# A nanobody against a DJ-1/PfpI family protein

We begin with a 125-residue nanobody set against a DJ-1/PfpI family protein from Pseudomonadota, possibly a single domain of it. Every structure and outcome here is a computed prediction, not an experimental finding.

The target: MSPPRPHQVVAIAYDRLCTFEFGCVTELFALERPELGVDWYRFAVCAIEPGPLRAAGGITVSAPHKLAMLDRADTIIIPGWRDPDELPPAALLKKLRAAYARGARLCSIC

The starting nanobody: QVQLQESGGGLVQAGGSLRLSCAASGRTDSINSMGWFRKAPGKEREFVAAIIFAIEMLYYADSVKGRFAFSRDNAKNTVYLQMNSLKPEDTAVYYCVAAKKFSLLVVLAAIYDYWGQGTQVTVSS

Here is the predicted structure of the unmutated complex.
Amino acid sequence: MSPPRPHQVVAIAYDRLCTFEFGCVTELFALERPELGVDWYRFAVCAIEPGPLRAAGGITVSAPHKLAMLDRADTIIIPGWRDPDELPPAALLKKLRAAYARGARLCSIC
Amino acid sequence: QVQLQESGGGLVQAGGSLRLSCAASGRTDSINSMGWFRKAPGKEREFVAAIIFAIEMLYYADSVKGRFAFSRDNAKNTVYLQMNSLKPEDTAVYYCVAAKKFSLLVVLAAIYDYWGQGTQVTVSS
Repeated sequence: MSPPRPHQVVAIAYDRLCTFEFGCVTELFALERPELGVDWYRFAVCAIEPGPLRAAGGITVSAPHKLAMLDRADTIIIPGWRDPDELPPAALLKKLRAAYARGARLCSIC
Repeated sequence: QVQLQESGGGLVQAGGSLRLSCAASGRTDSINSMGWFRKAPGKEREFVAAIIFAIEMLYYADSVKGRFAFSRDNAKNTVYLQMNSLKPEDTAVYYCVAAKKFSLLVVLAAIYDYWGQGTQVTVSS
């Protein structure tokens, strides 16, 4: 019998990244907090698009995981969005729809 | 432009049910979310329920979860709010709302571009 898996939190990274909102997510979820004595979730970042992802200040970022990581997520965090007039890419919307259908939580920060 | 037409409001006793309808017309292919807000006398406008079409996500305010059910009829560009187990606290004008843009922040009134005229729901004790 396999042990229960930890709650998987996945944040997305995208081209023209909202760097402040993304930083808030990583400050909350990615920093190790051994003084709190908590270990009931895992945190990962996935890129929703290929290639280097542009962010504020002329930097680029990359993420360790690809869009398929969302299939494993119990919570998905969308840290802002690059353009409120732009519908997210169809591949991302498909993953979000599937995640919602299986009971994952979808969260956003703006 | 999008126009929203609400119907189905009325007077009902506590514990009763009503079904609200909202028909959308005009450039409805541009709509990404629809939902319901309500305004009671002496209270601020509050979120009730919404659907995000692109991901088929339904979201309900905690105060109505389990009692209200949101549904849609794509062929008619119509959404419904089935309101069961109504309480006097549900008394309000109910507004149909629609947004052009994708957003998970469906509880925020500011994301909605179009608002219906409102339909009165009165729940007597």

Numbering runs sequentially along each chain, not by an antibody scheme. The binder's CDR2 loop, from Ala54 to Leu58, lies against the target's helical residues Leu93, Leu96, Arg97 and Tyr100. In CDR3, Lys101 and Phe102 meet the target loop around Pro84 to Pro88, while Leu104 and Leu105 reach the target's strands. Each design is built on, and compared with, the best so far: the incumbent.

1. Binder Leu58 makes a backbone hydrogen bond to target Tyr100, and binder Leu104 rests on target Ile78, Leu106, Cys107 and Ser108. Say we introduce L58I/L104V: gain, loss, or no real change in predicted binding? Loss. No reliable bound structure emerges. The shorter valine may not reach across the strands, but either substitution could be responsible.

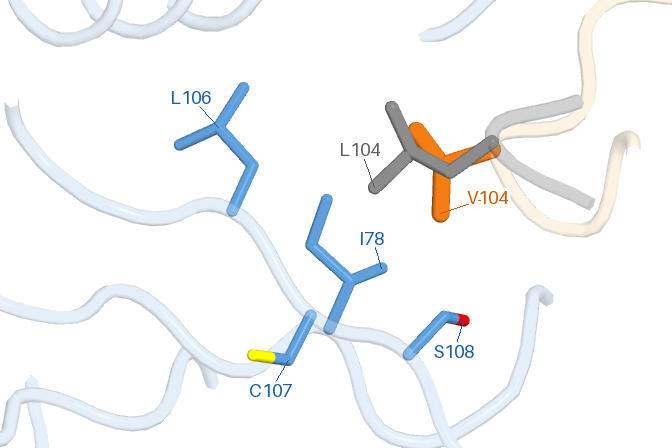
L104V beside target Ile78, Leu106, Cys107 and Ser108, with the old side chain gray, the new one orange and target residues blue. Each close-up shows one of several predicted models, with close polar atoms joined by dashes; a bond that most other predictions lack is treated as absent in the text.

2. Binder Ala54 touches target Leu93 and makes a backbone hydrogen bond to Arg97; its neighbor Ile55 contacts both, plus target Leu96. Would A54Y/I55L be expected to bind more weakly than the incumbent, or more strongly? More weakly. Its placement is uncertain; perhaps tyrosine crowds the helix, or leucine's different branching fits it poorly.

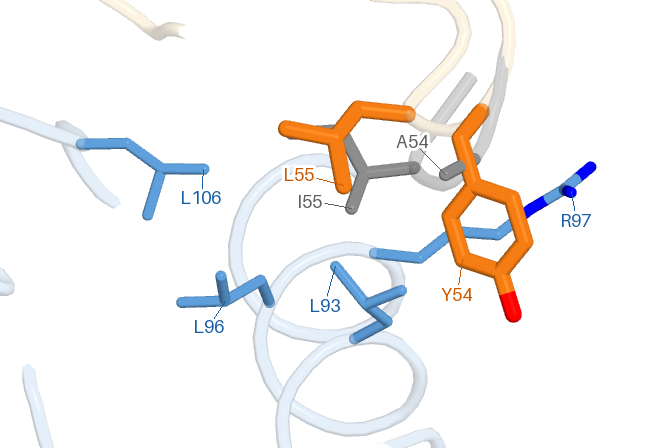
A54Y/I55L beside target Leu93, Leu96, Arg97 and Leu106.

3. Asn32, in the binder's CDR1, only grazes target Leu87. Is predicted binding up, down, or flat after N32R? Up, and this design becomes the incumbent. Arg32 now lies against Leu87, probably because arginine's longer hydrocarbon stem reaches a nonpolar surface that asparagine hardly can.

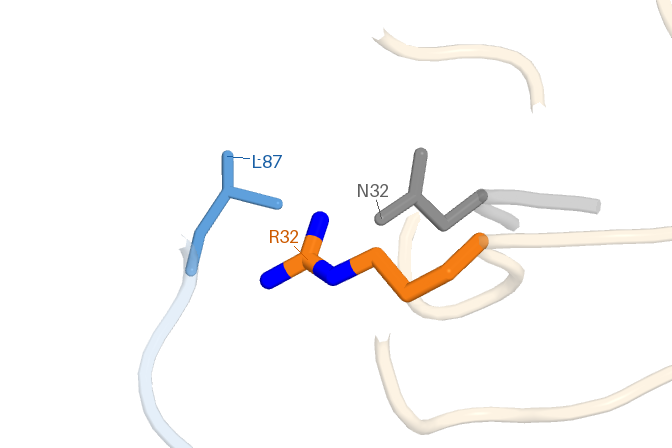
N32R beside target Leu87.

4. Binder Arg32 leans on target Leu87, binder Phe102 on target Leu87, Pro88 and Leu93, and binder Leu104 on the strands. Suppose we make R32Y/F102V/L104I: a predicted gain, a loss, or neither? A large loss. No dependable complex is found. Trading a broad ring for small valine plausibly leaves a gap, though the three effects cannot be separated.

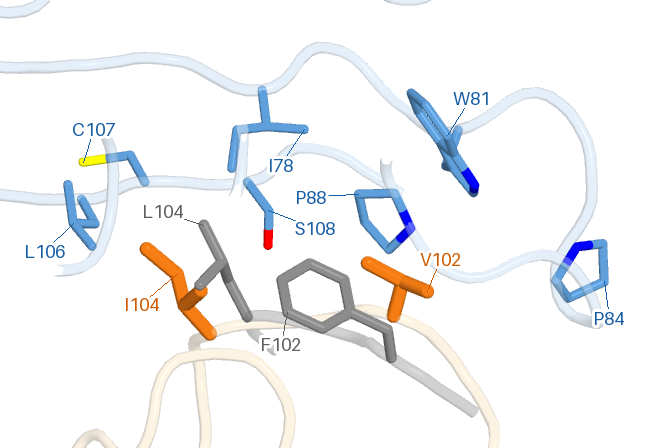
F102V/L104I among target residues including Ile78, Trp81, Pro88 and Leu106.

5. The binder's Phe102 ring spans the target's loop, at Leu87 and Pro88, and its helix, at Leu93. Would F102M alone bind more weakly or more strongly? Much more weakly, the prediction says. The binder has no clear resting position. Methionine is hydrophobic too, so the ring's breadth and rigidity probably matter.

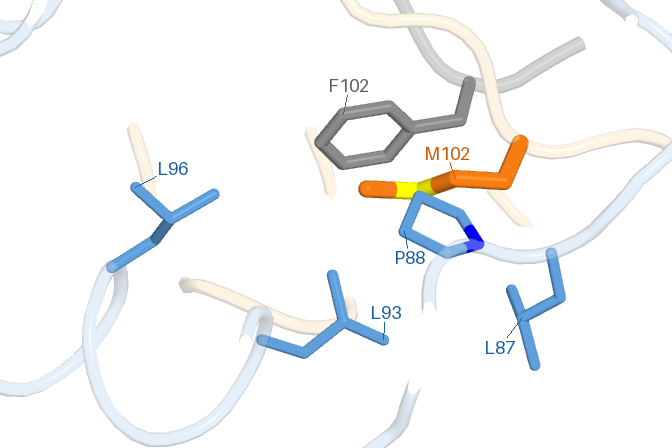
F102M beside target Leu87, Pro88, Leu93 and Leu96.

6. In the incumbent, Met57 lies against target Tyr100 and Leu106, and Arg32 against target Leu87. Up, down, or flat: modelled binding after R32F/M57I? Sharply down. With no trustworthy structure, we can only guess that branched isoleucine fits less readily than flexible methionine, or that phenylalanine replaces arginine poorly.

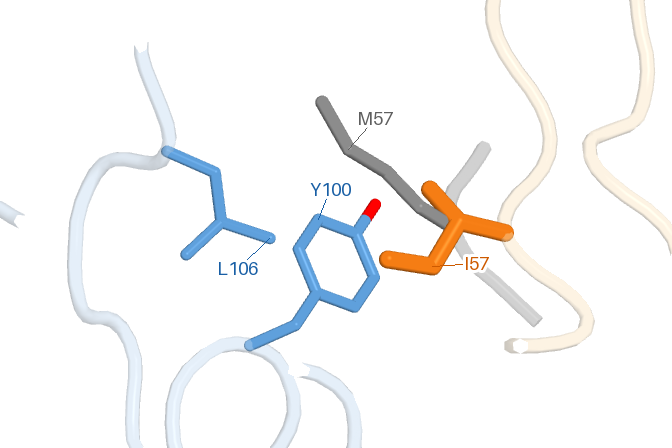
M57I beside target Tyr100 and Leu106.

7. Binder Ala54 and Phe102 both touch target Leu93, while binder Met57 meets target Tyr100 and Leu106. Say we build A54L/M57F/F102Y: gain, loss, or no real change? A large predicted loss. The binding arrangement is unresolved. All three side chains grow, so crowding is plausible, but we cannot judge any one separately.

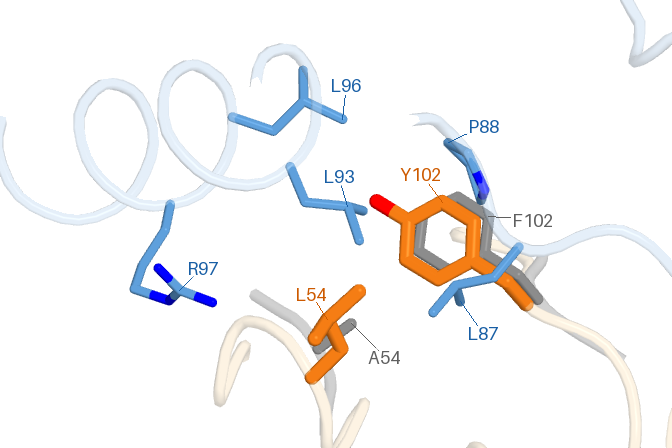
A54L/F102Y, overlaid on the earlier design's pose, beside target Leu87, Pro88, Leu93, Leu96 and Arg97.

8. The binder's Arg32 touches target Leu87, and its Ala54 and Leu58 make backbone hydrogen bonds to target Arg97 and Tyr100, respectively. Should we expect R32G/A54W/L58M to bind more weakly or more strongly? Far more weakly, by prediction. It cannot be placed with confidence. Glycine gives up the side chain that reached Leu87, and tryptophan may be too large for alanine's spot.

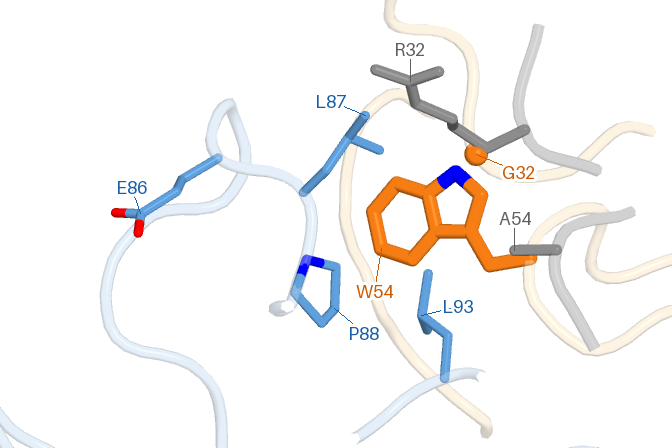
R32G/A54W beside target Glu86, Leu87, Pro88 and Leu93.

9. Return to binder Phe102, against target Leu87, Pro88 and Leu93. Does computed binding go up, go down, or stay flat with F102I? Down, by a lot. No convincing complex forms. As with methionine, a smaller aliphatic side chain seems unable to stand in for the flat ring.

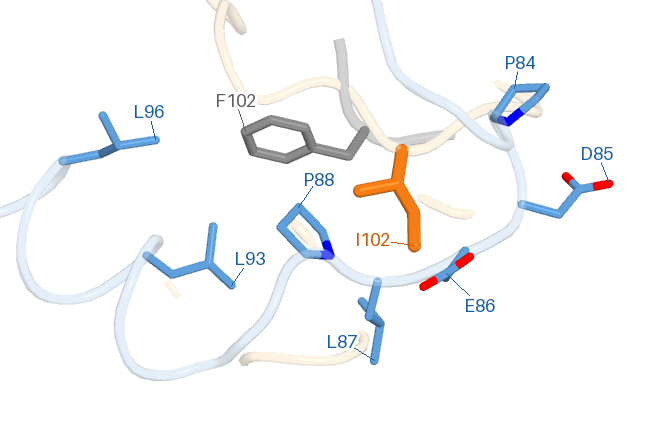
F102I beside the target's Pro84 to Pro88 loop, Leu93 and Leu96.

10. Binder Ile55 and Leu58 meet the target's helical face, and the incumbent's Lys101 touches target Pro84 and forms a salt bridge with Asp85. Say we make I55P/L58M/K101I: gain, loss, or little change? A heavy loss in predicted binding. The docking is uncertain. Proline could distort CDR2 and isoleucine cannot pair with a charge, so there are several suspects.

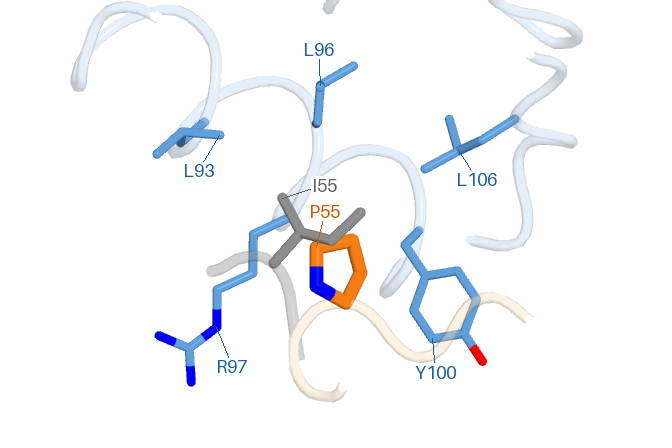
I55P beside target Leu93, Leu96, Arg97, Tyr100 and Leu106.

11. The incumbent's Glu56 only brushes target Arg97 and Tyr100. Would E56Y weaken binding or strengthen it? Weaken it greatly, according to the prediction. No reliable placement remains, which such light contacts do not explain. A negative charge near Arg97 may help, or the ring may lack room.

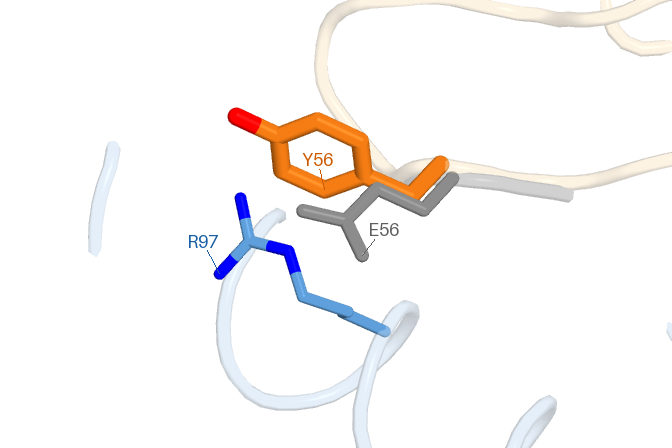
E56Y, overlaid on the earlier design's pose, beside target Arg97.

12. Binder Arg32 rests on target Leu87, and binder Leu105 on target Ser108 and Cys110. Up, down, or flat: predicted binding after R32Q/L105N? Up, and both substitutions pass into the incumbent. Gln32 merely grazes Leu87, while Asn105 hydrogen-bonds to Ser108. A polar partner for the serine may outweigh the lost packing, though neither substitution is tested alone.

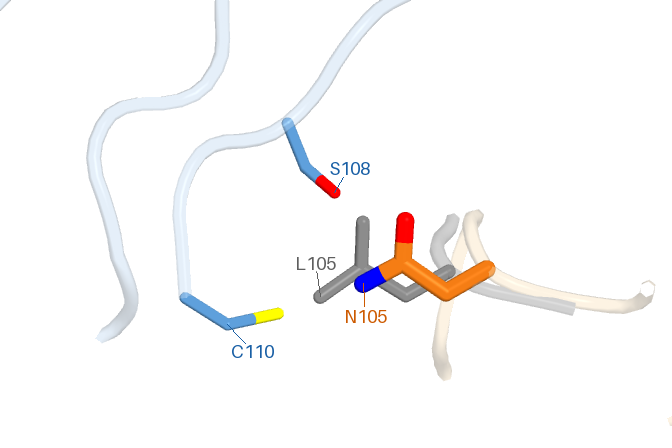
L105N beside target Ser108 and Cys110.

13. Binder Ile55 nestles against target Leu93, Leu96 and Arg97, and binder Leu58 bonds through its backbone to target Tyr100. Suppose we introduce I55M/L58E: gain, loss, or no real change? A large computed loss. Glu58 keeps the backbone bond, but Met55 touches only Leu96, and binder Ala54 loses contact with Leu93. Isoleucine's compact shape may be what seats CDR2 on the helix, although the new charge could also cost something.

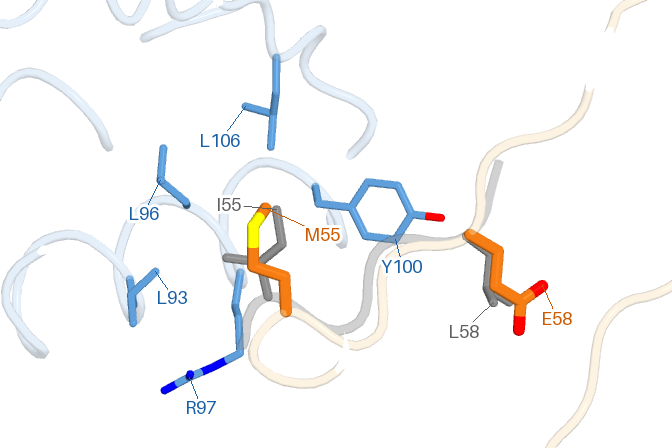
I55M/L58E beside target Leu93, Leu96, Arg97, Tyr100 and Leu106.

14. Binder Ala54 and Leu58 hydrogen-bond to target Arg97 and Tyr100, and binder Lys101 pairs with target Asp85. Would A54W/L58Q/K101T be predicted to bind more weakly or more strongly? Much more weakly. Its position on the target is unclear. Bulk in place of alanine is again a suspect, as is removing lysine's charge.

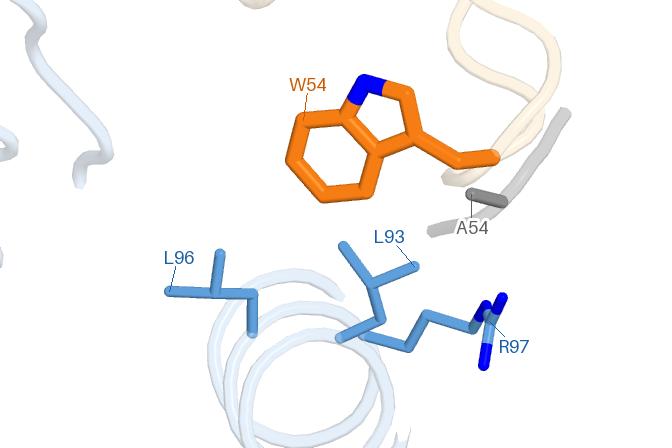
A54W beside target Leu93, Leu96 and Arg97.

15. Binder Lys101 meets target Pro84 and Asp85, while binder Leu104 covers the target strands around Ile78 and Leu106. Is modelled binding up, down, or flat after K101G/L104E? Far down. No credible bound structure results. Glutamate would bring a charge onto a largely nonpolar patch, and glycine cannot make the salt bridge; either might account for the drop.

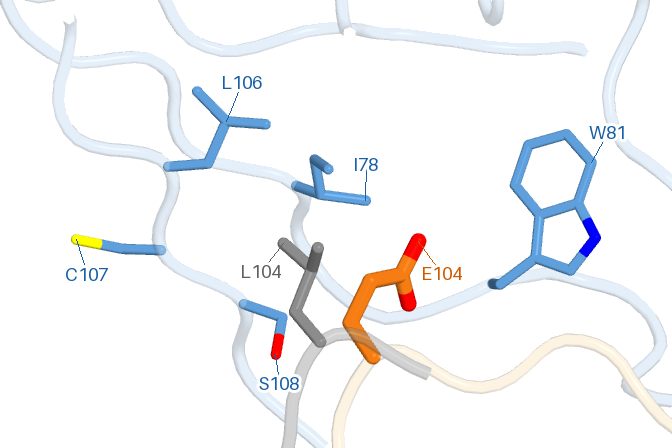
L104E beside target Ile78, Trp81, Leu106, Cys107 and Ser108.

16. Binder Phe102 still sits on target Leu87, Pro88 and Leu93. Say we engineer F102W: gain, loss, or no real change in predicted binding? No real change, so the incumbent stays. Trp102 keeps those partners, adds target Trp81 and Leu96, and makes a backbone-to-backbone hydrogen bond with target Pro84. The site apparently accepts a larger ring, but the contacts do not explain why no benefit follows.

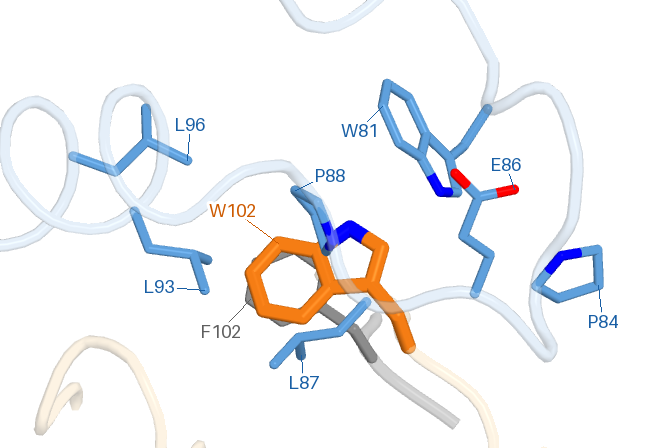
F102W among target residues including Trp81, Pro84, Leu87, Pro88, Leu93 and Leu96.

17. Binder Lys101 lies along target Pro84 and pairs its charge with Asp85. Would K101F bind more weakly than the incumbent, or more strongly? More weakly, as modelled. Phe101 touches both target residues, but the salt bridge is gone, suggesting that packing alone does not replace it.

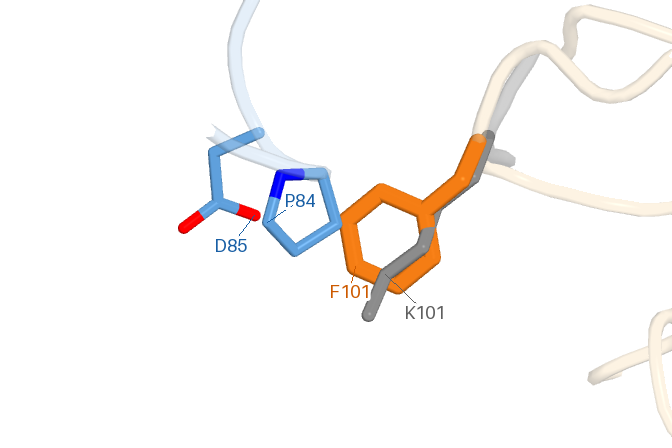
K101F beside target Pro84 and Asp85.

18. The binder's Gln32 skims target Leu87, its Ala99 has no consistent target contact, and its Phe102 touches target Leu87, Pro88 and Leu93. Up, down, or flat: predicted binding after Q32R/A99L/F102W? Up, giving a new incumbent. Arg32 settles against Leu87, while Trp102 contacts target Trp81, Pro88, Leu93 and Leu96 and bonds backbone to backbone with Pro84. Leu99 likewise has no steady partner on the target, though it might shape CDR3. Arginine and tryptophan may cover complementary surfaces, but no single substitution can take the credit.

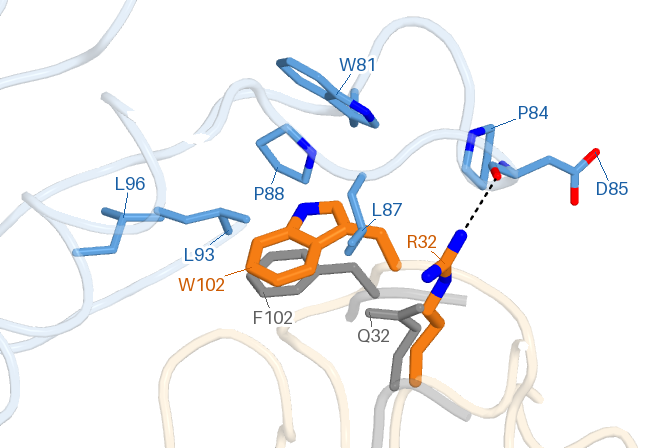
Q32R/F102W among target residues including Trp81, Pro84, Leu87, Pro88, Leu93 and Leu96.

19. Binder Leu104 lies across target Ile78, Leu106, Cys107 and Ser108. Suppose we make L104P: gain, loss, or no real change? A large loss in predicted binding. Pro104 keeps only Ile78 and Ser108, and binder Trp102 loses target Leu96, although binder Leu108 picks up target Cys110. Proline probably covers too little of the strands and bends CDR3 as well.

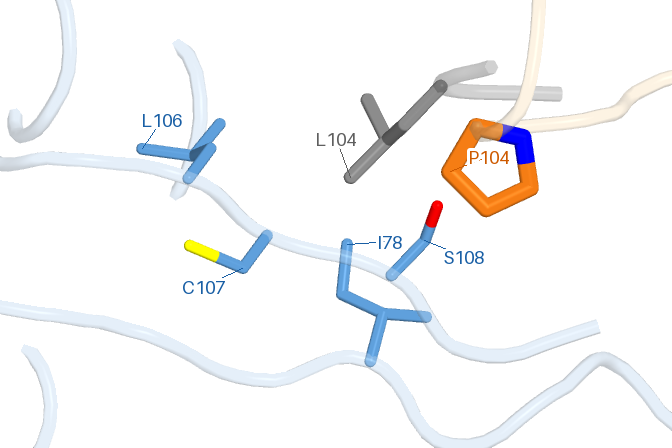
L104P beside target Ile78, Leu106, Cys107 and Ser108.

The best overall is design 18, which carries N32R/A99L/F102W/L105N relative to the start. It is predicted to bind far better than the starting nanobody, and its interface is modelled with confidence.

Its sequence: QVQLQESGGGLVQAGGSLRLSCAASGRTDSIRSMGWFRKAPGKEREFVAAIIFAIEMLYYADSVKGRFAFSRDNAKNTVYLQMNSLKPEDTAVYYCVALKKWSLNVVLAAIYDYWGQGTQVTVSS

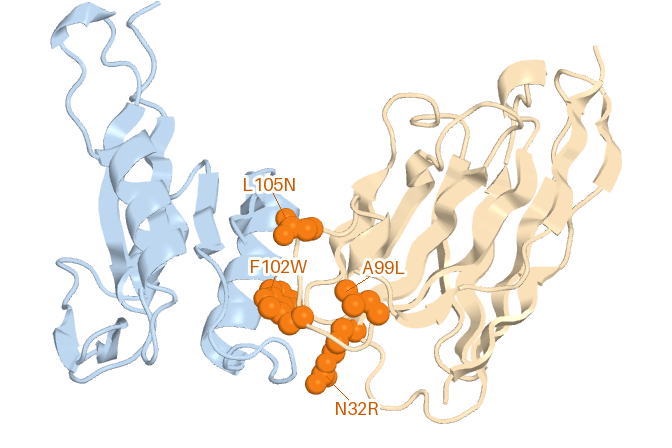
The whole final complex, with the target pale blue, the binder pale orange and the side chains that differ from the start as orange spheres.

So what does this target want from a binder? In CDR3, the predictions favor a broad ring at position 102, phenylalanine or tryptophan, between the target's loop and helix. They favor lysine at binder position 101 to pair with target Asp85, and leucine at 104 to cover the strands. In CDR2, they favor keeping small Ala54, branched Ile55 and flexible Met57 against the helical face, along with Glu56 and the backbone hydrogen bonds to target Arg97 and Tyr100. Arginine at binder position 32 appears to help by reaching target Leu87, while the binder's Asn105 and Leu99 have support only in combination with other substitutions.

The predictions argue most directly against methionine or isoleucine at binder position 102, phenylalanine at 101, proline at 104 and tyrosine at 56. Bulk at 54 and replacements at 55, 57 or 58 also accompany predicted losses, but always alongside other changes, so those warnings are less certain.